# Designing a minibinder against a DjlA domain protein

The target was the co-chaperone DjlA N-terminal domain-containing protein.

Target sequence: MFGLFKKRANRAMSEIKKFDKRDLAEAVVNAAYLIAYADGELESSEKAKIDQVLRANPVLSNFQSELNAIASTIIAQLEADIDIGRRAALRQIADVKGDQRECEDVLDVAVAIARADGEIEPAEVEMLKQIAEALGLRYDA

Starting binder sequence: QRFEDYSPEQQAEIRGLRAEIERLIARLPPEKRGEYRRKLEAAEERARDAAAYLLLLYRLRRKARAVLAQ

This is the structural model for those sequences.
Amino acid sequence: MFGLFKKRANRAMSEIKKFDKRDLAEAVVNAAYLIAYADGELESSEKAKIDQVLRANPVLSNFQSELNAIASTIIAQLEADIDIGRRAALRQIADVKGDQRECEDVLDVAVAIARADGEIEPAEVEMLKQIAEALGLRYDA
Amino acid sequence: QRFEDYSPEQQAEIRGLRAEIERLIARLPPEKRGEYRRKLEAAEERARDAAAYLLLLYRLRRKARAVLAQ
Repeated sequence: MFGLFKKRANRAMSEIKKFDKRDLAEAVVNAAYLIAYADGELESSEKAKIDQVLRANPVLSNFQSELNAIASTIIAQLEADIDIGRRAALRQIADVKGDQRECEDVLDVAVAIARADGEIEPAEVEMLKQIAEALGLRYDA
Repeated sequence: QRFEDYSPEQQAEIRGLRAEIERLIARLPPEKRGEYRRKLEAAEERARDAAAYLLLLYRLRRKARAVLAQ
């Protein structure tokens, strides 16, 4: 049962419409870096590849010119102080003005990024629970 | 996308990184080797494209190095 739910969530990714609202795109970028920094650090080679993964995602196609600025802000905050950066990112996510479906889409994209290596690590699960809570949703691993 | 469709530069980066990760795995505590081996072998099938594949590989290298630093 758990595996079927995870497969359905991953396949729903192809059905998610591209975002028209900046705060939704920003929430996805903040979530992606929250998850990437879940164990407290991130190498520059990883940052470069996360940028490529985000740019390749069609959900973000309307915001390509803004991705650098959004990413630079959250990376700088997380590297200055991981706890303060996490609060800042979660605050931005909580301020999203999307409807419930749009918030579910943000979470589904974040989960898809976290599942890139086939399993979501415990620190990533904990971060996804906090992201879901900020969106007014629930994440069960 | 499949590995053979990636650019030669991407293929070379992937091959080099995989070789490095294999050397790290050999140095891991025995109880960790199976997990890392499975993740390494699965990375190509699960990645949507070369960037995702390289991200998975760089992440795996970082985690293996962190285990060895303990």

All structures and effects described here were computed rather than measured, each effect resting on how a structure prediction model scored the interface.

## Binder helices 2 and 3 and the loop between them

The mutant R46N was about level with the starting sequence by the score. In binder helix 2, R46 had rested against target D117 and G118 and hydrogen-bonded to the D117 backbone, whereas the shorter asparagine only grazed target K6 and G118. The arginine's contacts were apparently dispensable. The starting binder remained the parent sequence, the best so far and the basis for the next mutant.

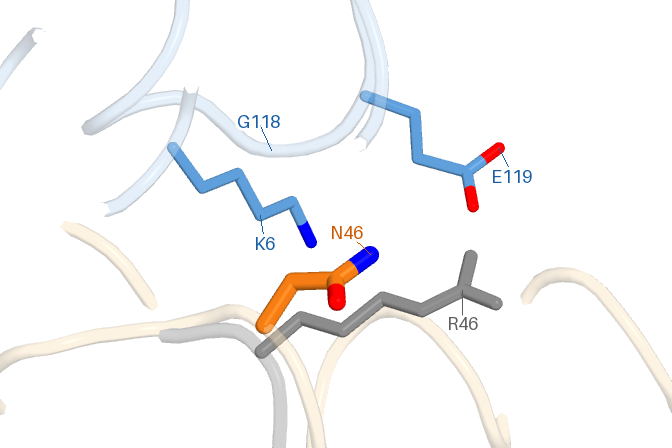
R46N near target K6, G118 and E119, with the old binder laid onto the new pose, the old side chain gray, the new one orange and target residues blue. Here and below, any dashes link polar atoms that lie close in one sampled model; the discussion ignores those that don't recur across predictions.

R61K was predicted to impair binding and was dropped. In binder helix 3, R61 had formed a salt bridge with target E43, and the mutant could not be placed with confidence. Lysine keeps the charge, so arginine's reach and forked hydrogen-bonding group may have mattered.

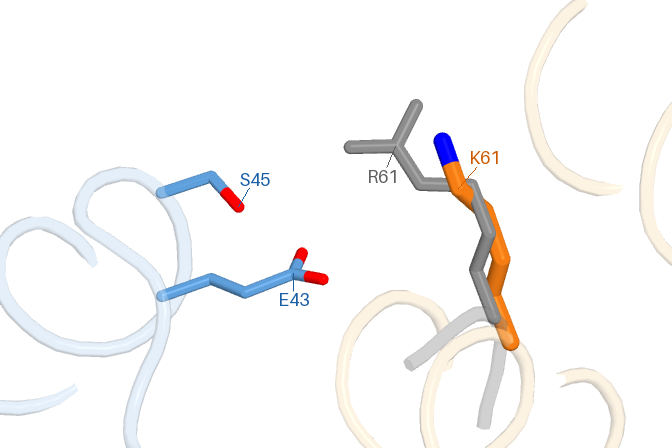
R61K near target E43 and S45.

Together, R46N and R48E gave higher predicted affinity and became the parent sequence. Binder loop residue R48 had made no lasting contact, but E48 lay along target G3, L4, F5 and K6, with a backbone hydrogen bond to L4. Binder N46 hydrogen-bonded to the backbones of target K6 and A116 and touched K7, while binder K63 gained a salt bridge with target E124. Since R46N alone had been neutral, R48E probably made the difference, at least alongside N46. Glutamate may suit this lysine-rich target segment better than arginine.

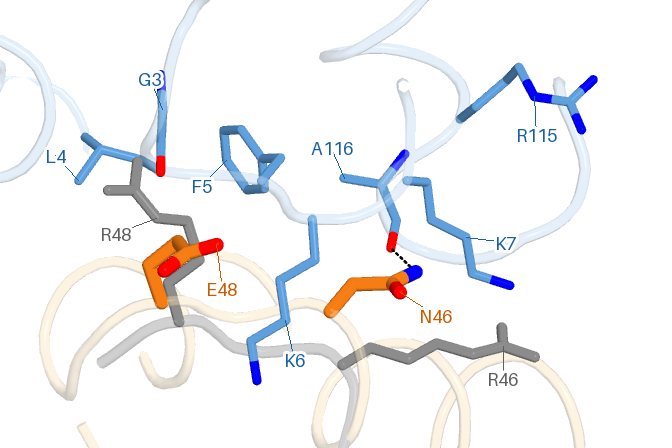
R46N and R48E beside target G3 to K7, R115 and A116.

## The binder's surface and the target's 116–121 region

R27E was inferior to the parent sequence by the score and was not kept. R27, in binder helix 1, had no stable target contact, and the mutant's placement was uncertain. The contacts did not explain the result.

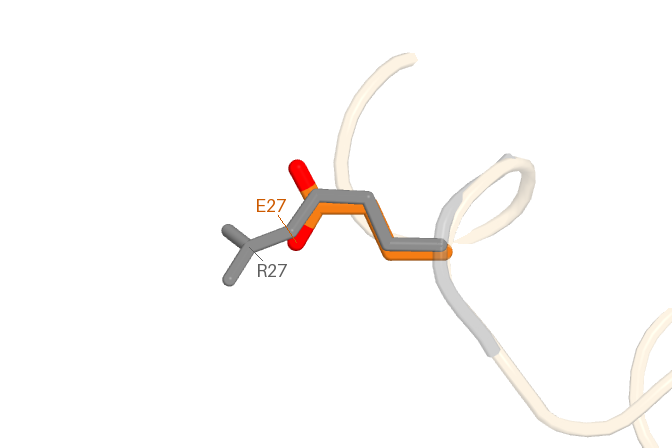
R27E, with no target residue close enough to draw.

Predicted affinity was much lower with K39H, which was discarded. From binder helix 2, K39 had made salt bridges with target D117 and E121. No reliable pose emerged for the mutant. Histidine is shorter and mostly uncharged at neutral pH, so it was probably a poor partner for these carboxylates.

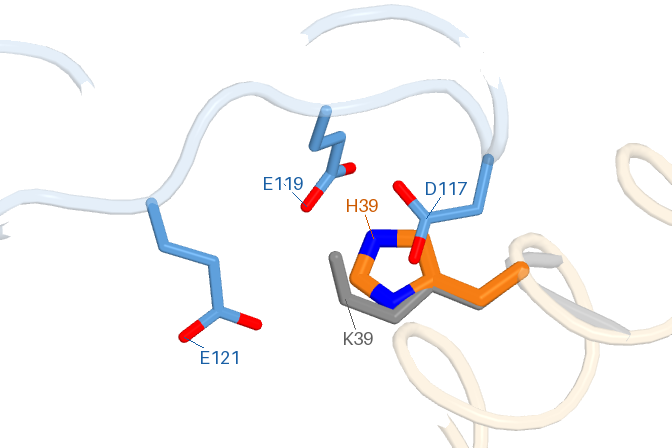
K39H near target D117, E119 and E121, with the mutant laid onto the earlier pose.

L56M was expected to hurt binding, leaving the parent sequence unchanged. L56, in binder helix 3, had nestled against target F5 and A116, while the methionine mutant had no well-defined pose. Both side chains are hydrophobic, but branched leucine may have fitted better than flexible methionine.

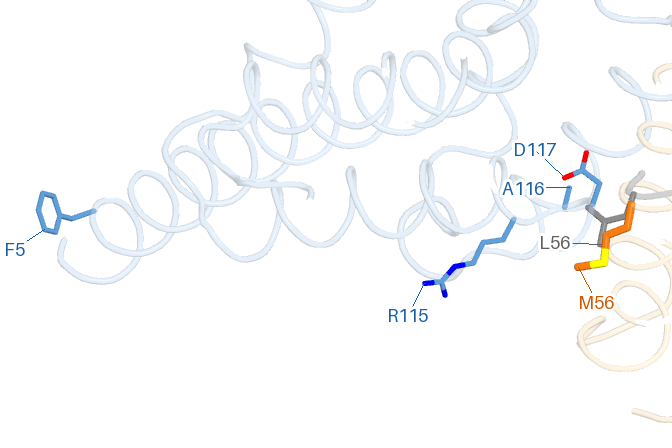
L56M near target F5, R115, A116 and D117.

## Around target K49

L54H was predicted to impair binding severely and was rejected. L54, in binder helix 3, had lain against target K49, and the model could not settle on a pose for the mutant. Lysine's hydrocarbon stem offers a nonpolar surface, which leucine likely covered better than a polar ring could.

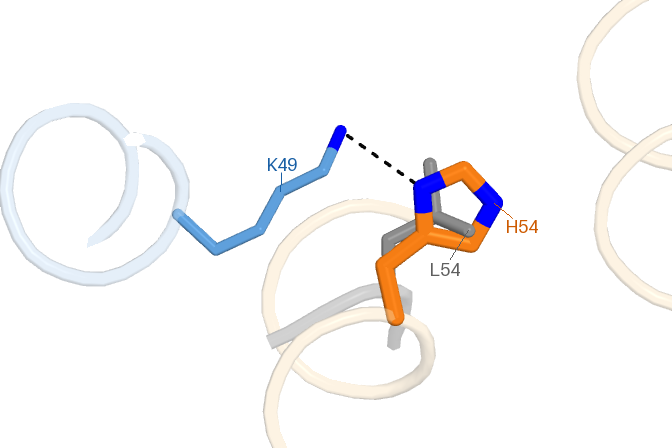
L54H beside target K49.

The mutant E13Q was far inferior by the score and was also set aside. E13, in binder helix 1, had formed a salt bridge with target K49 in the starting design, though it only brushed that residue in the parent sequence. The mutant's position was unresolved. Glutamine keeps the size but loses the charge, suggesting that attraction to K49 mattered more than the slight contact implied.

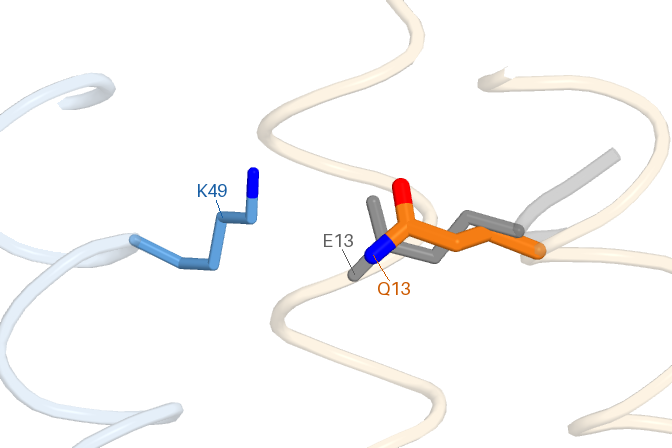
E13Q near target K49.

## The target's acidic 117–124 stretch and binder helix 1

E35M was predicted to improve binding and entered the parent sequence. In binder helix 2, E35 had sat near the like charges of target E119 and E121. Methionine made no persistent contact, and binder R59 lost its contact with target E46. The benefit therefore probably came from relieving repulsion.

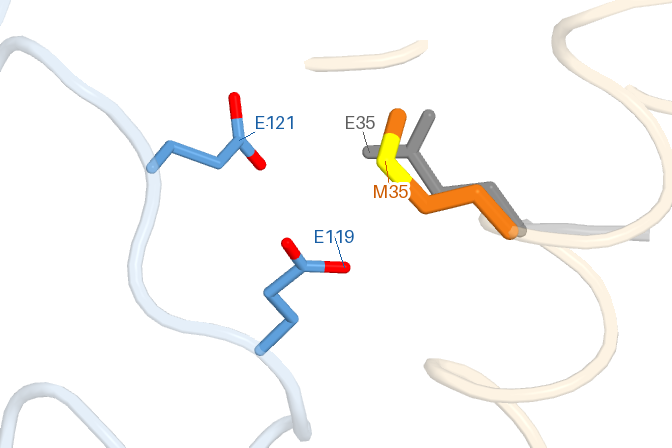
E35M near target E119 and E121.

Combining K39F with K63N gave much lower predicted affinity, and neither was retained. Binder K39 had bridged to target D117 and E121 and hydrogen-bonded to the E119 backbone, while K63, in binder helix 3, had bridged to target D117, E121 and E124. The mutant could not be reliably positioned. Removing two positive charges from this acidic patch was the likely cause, though their shares could not be separated.

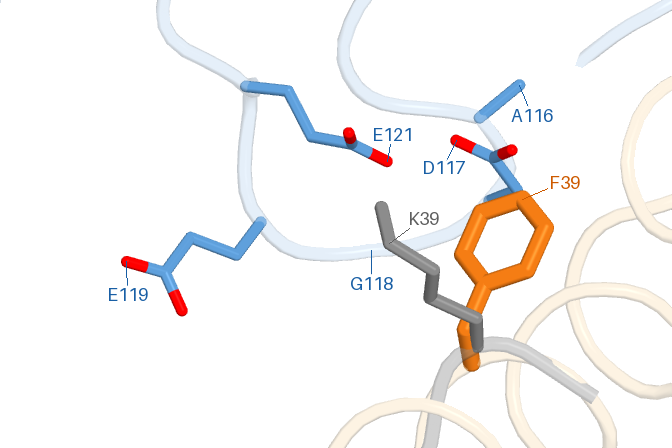
K39F near target A116 to E119 and E121, with the mutant laid onto the earlier pose.

G16A was superior by the score and was carried forward. Neither residue at this site in binder helix 1 held a target contact. Elsewhere, binder N46 and E48 lost their backbone hydrogen bonds to target K6 and L4, and E48 left target F5, so the contacts did not account for the gain. Alanine favors helices more than glycine does and may have steadied the binder.

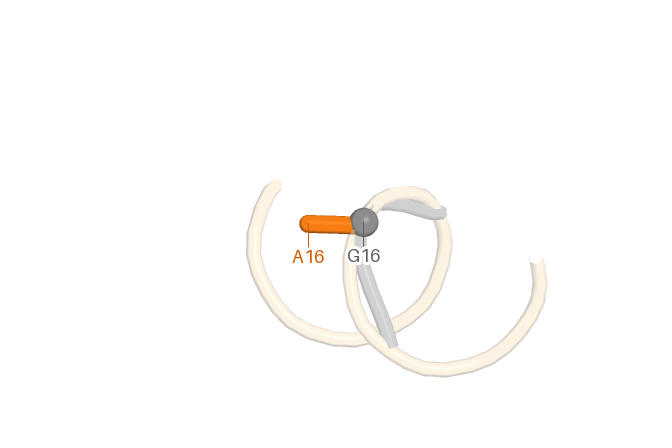
G16A, with no target residue within drawing range.

## Along binder helix 3

The pair L55K and K63E was expected to hurt binding badly and was abandoned. Binder L55 had contacted target M1, E46, K49 and I50, and binder K63 had paired with target D117, E121 and E124. The mutant yielded no trustworthy pose. One substitution put a charge into a largely nonpolar contact and the other set an acid against acids, so either could have been responsible.

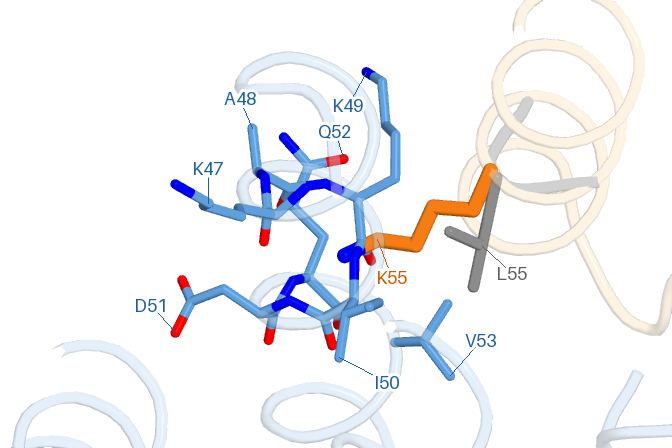
L55K near target K47 to V53, with the mutant laid onto the earlier pose.

With E22Q and A51Y, predicted affinity was lower, so the parent sequence stood. Position 22, in binder helix 1, had no regular target contact before or after. Binder A51 had lightly touched target K49, Q52 and V53, whereas tyrosine leaned on target Q52 and A56. Binder N46 and E48 regained the contacts lost with G16A, but binder R62 lost its packing against target E46. The bulky ring may have shifted the helix, although neither substitution was tested alone.

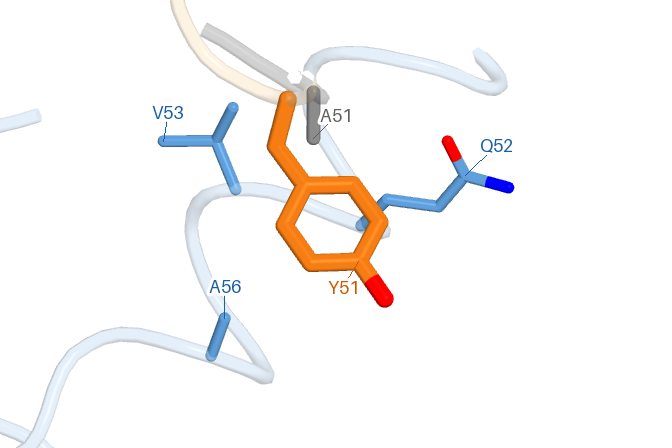
A51Y near target Q52, V53 and A56.

R65I was predicted to impair binding greatly and was not adopted. Binder R65 had formed a salt bridge with target E43, and isoleucine held no contact in its place. New salt bridges from binder R59 to target E46 and E124 evidently did not compensate. As with R61K, the result suggested that target E43 favored arginine partners.

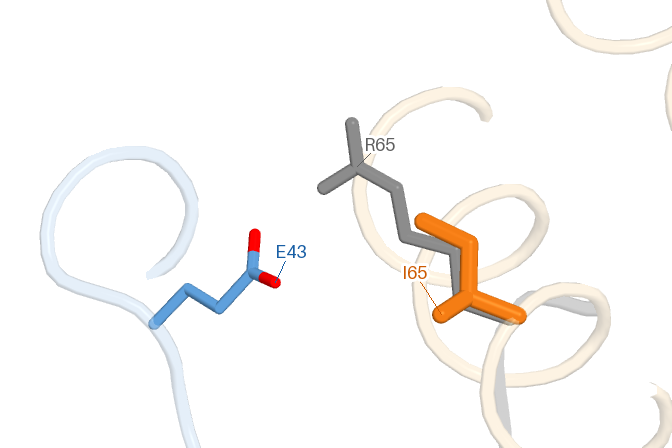
R65I near target E43.

L60I was expected to help binding and joined the parent sequence. Binder L60 had not engaged the target consistently, but isoleucine rested against target D117. Meanwhile, binder K39 lost its hydrogen bond to the target E119 backbone and its packing against E121. Branching nearer the backbone may have given a closer fit beside the target loop.

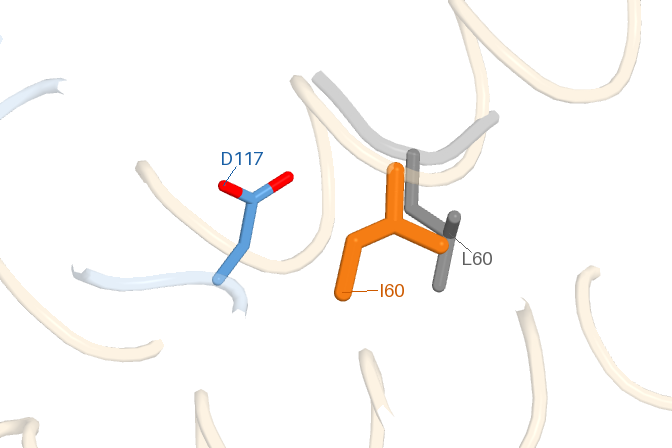
L60I beside target D117.

The mutant carrying E44W and L55W was superior by the score, and both substitutions were kept. In binder helix 2, E44 had no sustained contact, and W44 only skimmed target K6. Binder W55 retained leucine's contacts with target E46, K49 and I50, reached V53 and I113, and hydrogen-bonded to E46. Binder Y58 and R59 gained contacts with target E46 and I113, respectively, and binder R62 moved its packing from target E43 and E46 to L42. Tryptophan's broad ring and NH group plausibly suited this mixed surface, but the contribution of L55W was not isolated.

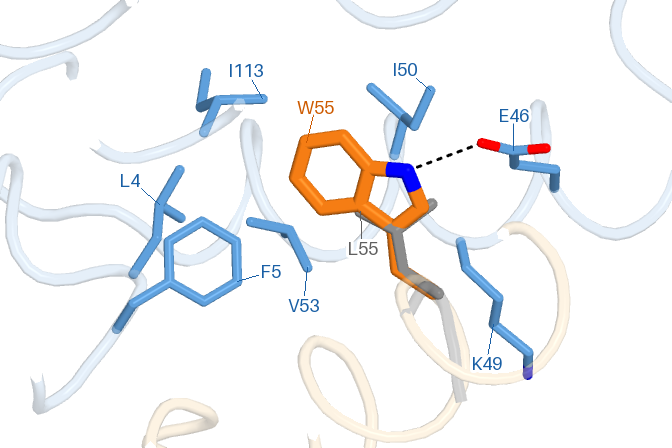
L55W among target L4, F5, E46, K49, I50, V53 and I113.

## The interface as a whole

The best design combined G16A, E35M, E44W, R46N, R48E, L55W and L60I. It was far superior to the starting binder by the score, and its interface was modelled with confidence.

Final binder sequence: QRFEDYSPEQQAEIRALRAEIERLIARLPPEKRGMYRRKLEAAWENAEDAAAYLWLLYRIRRKARAVLAQ

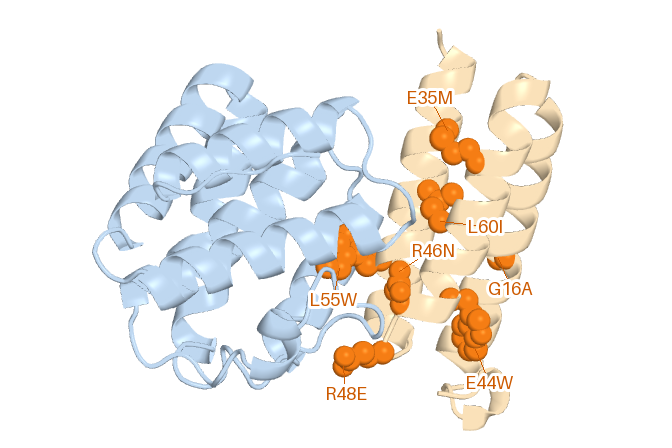
The final complex, with the target pale blue, the binder pale orange and the substituted side chains as orange spheres.

The predictions favored a nonpolar center on binder helix 3: leucine at 54 against target K49, leucine at 56 against target A116, and isoleucine at 60 against target D117. Tryptophan at 55, reaching target I50, V53 and I113, was favored in combination with binder W44.

Around that center, the model preferred complementary charges. Binder K39 and K63 met target D117, E121 and E124, binder R61 and R65 met target E43, and binder E13 met target K49. Binder R59 and R62, never substituted, added salt bridges to target D117 and to D39 and E46, respectively. Glutamate at binder 48, tested with N46, suited the target's N-terminal segment, and alanine was preferred to glycine at binder 16.

The predictions argued against an acid at binder 35, histidine at 54, methionine at 56, and removing the charges at 13, 39 or 65. Even a substitution that kept the charge, R61K, was expected to hurt binding.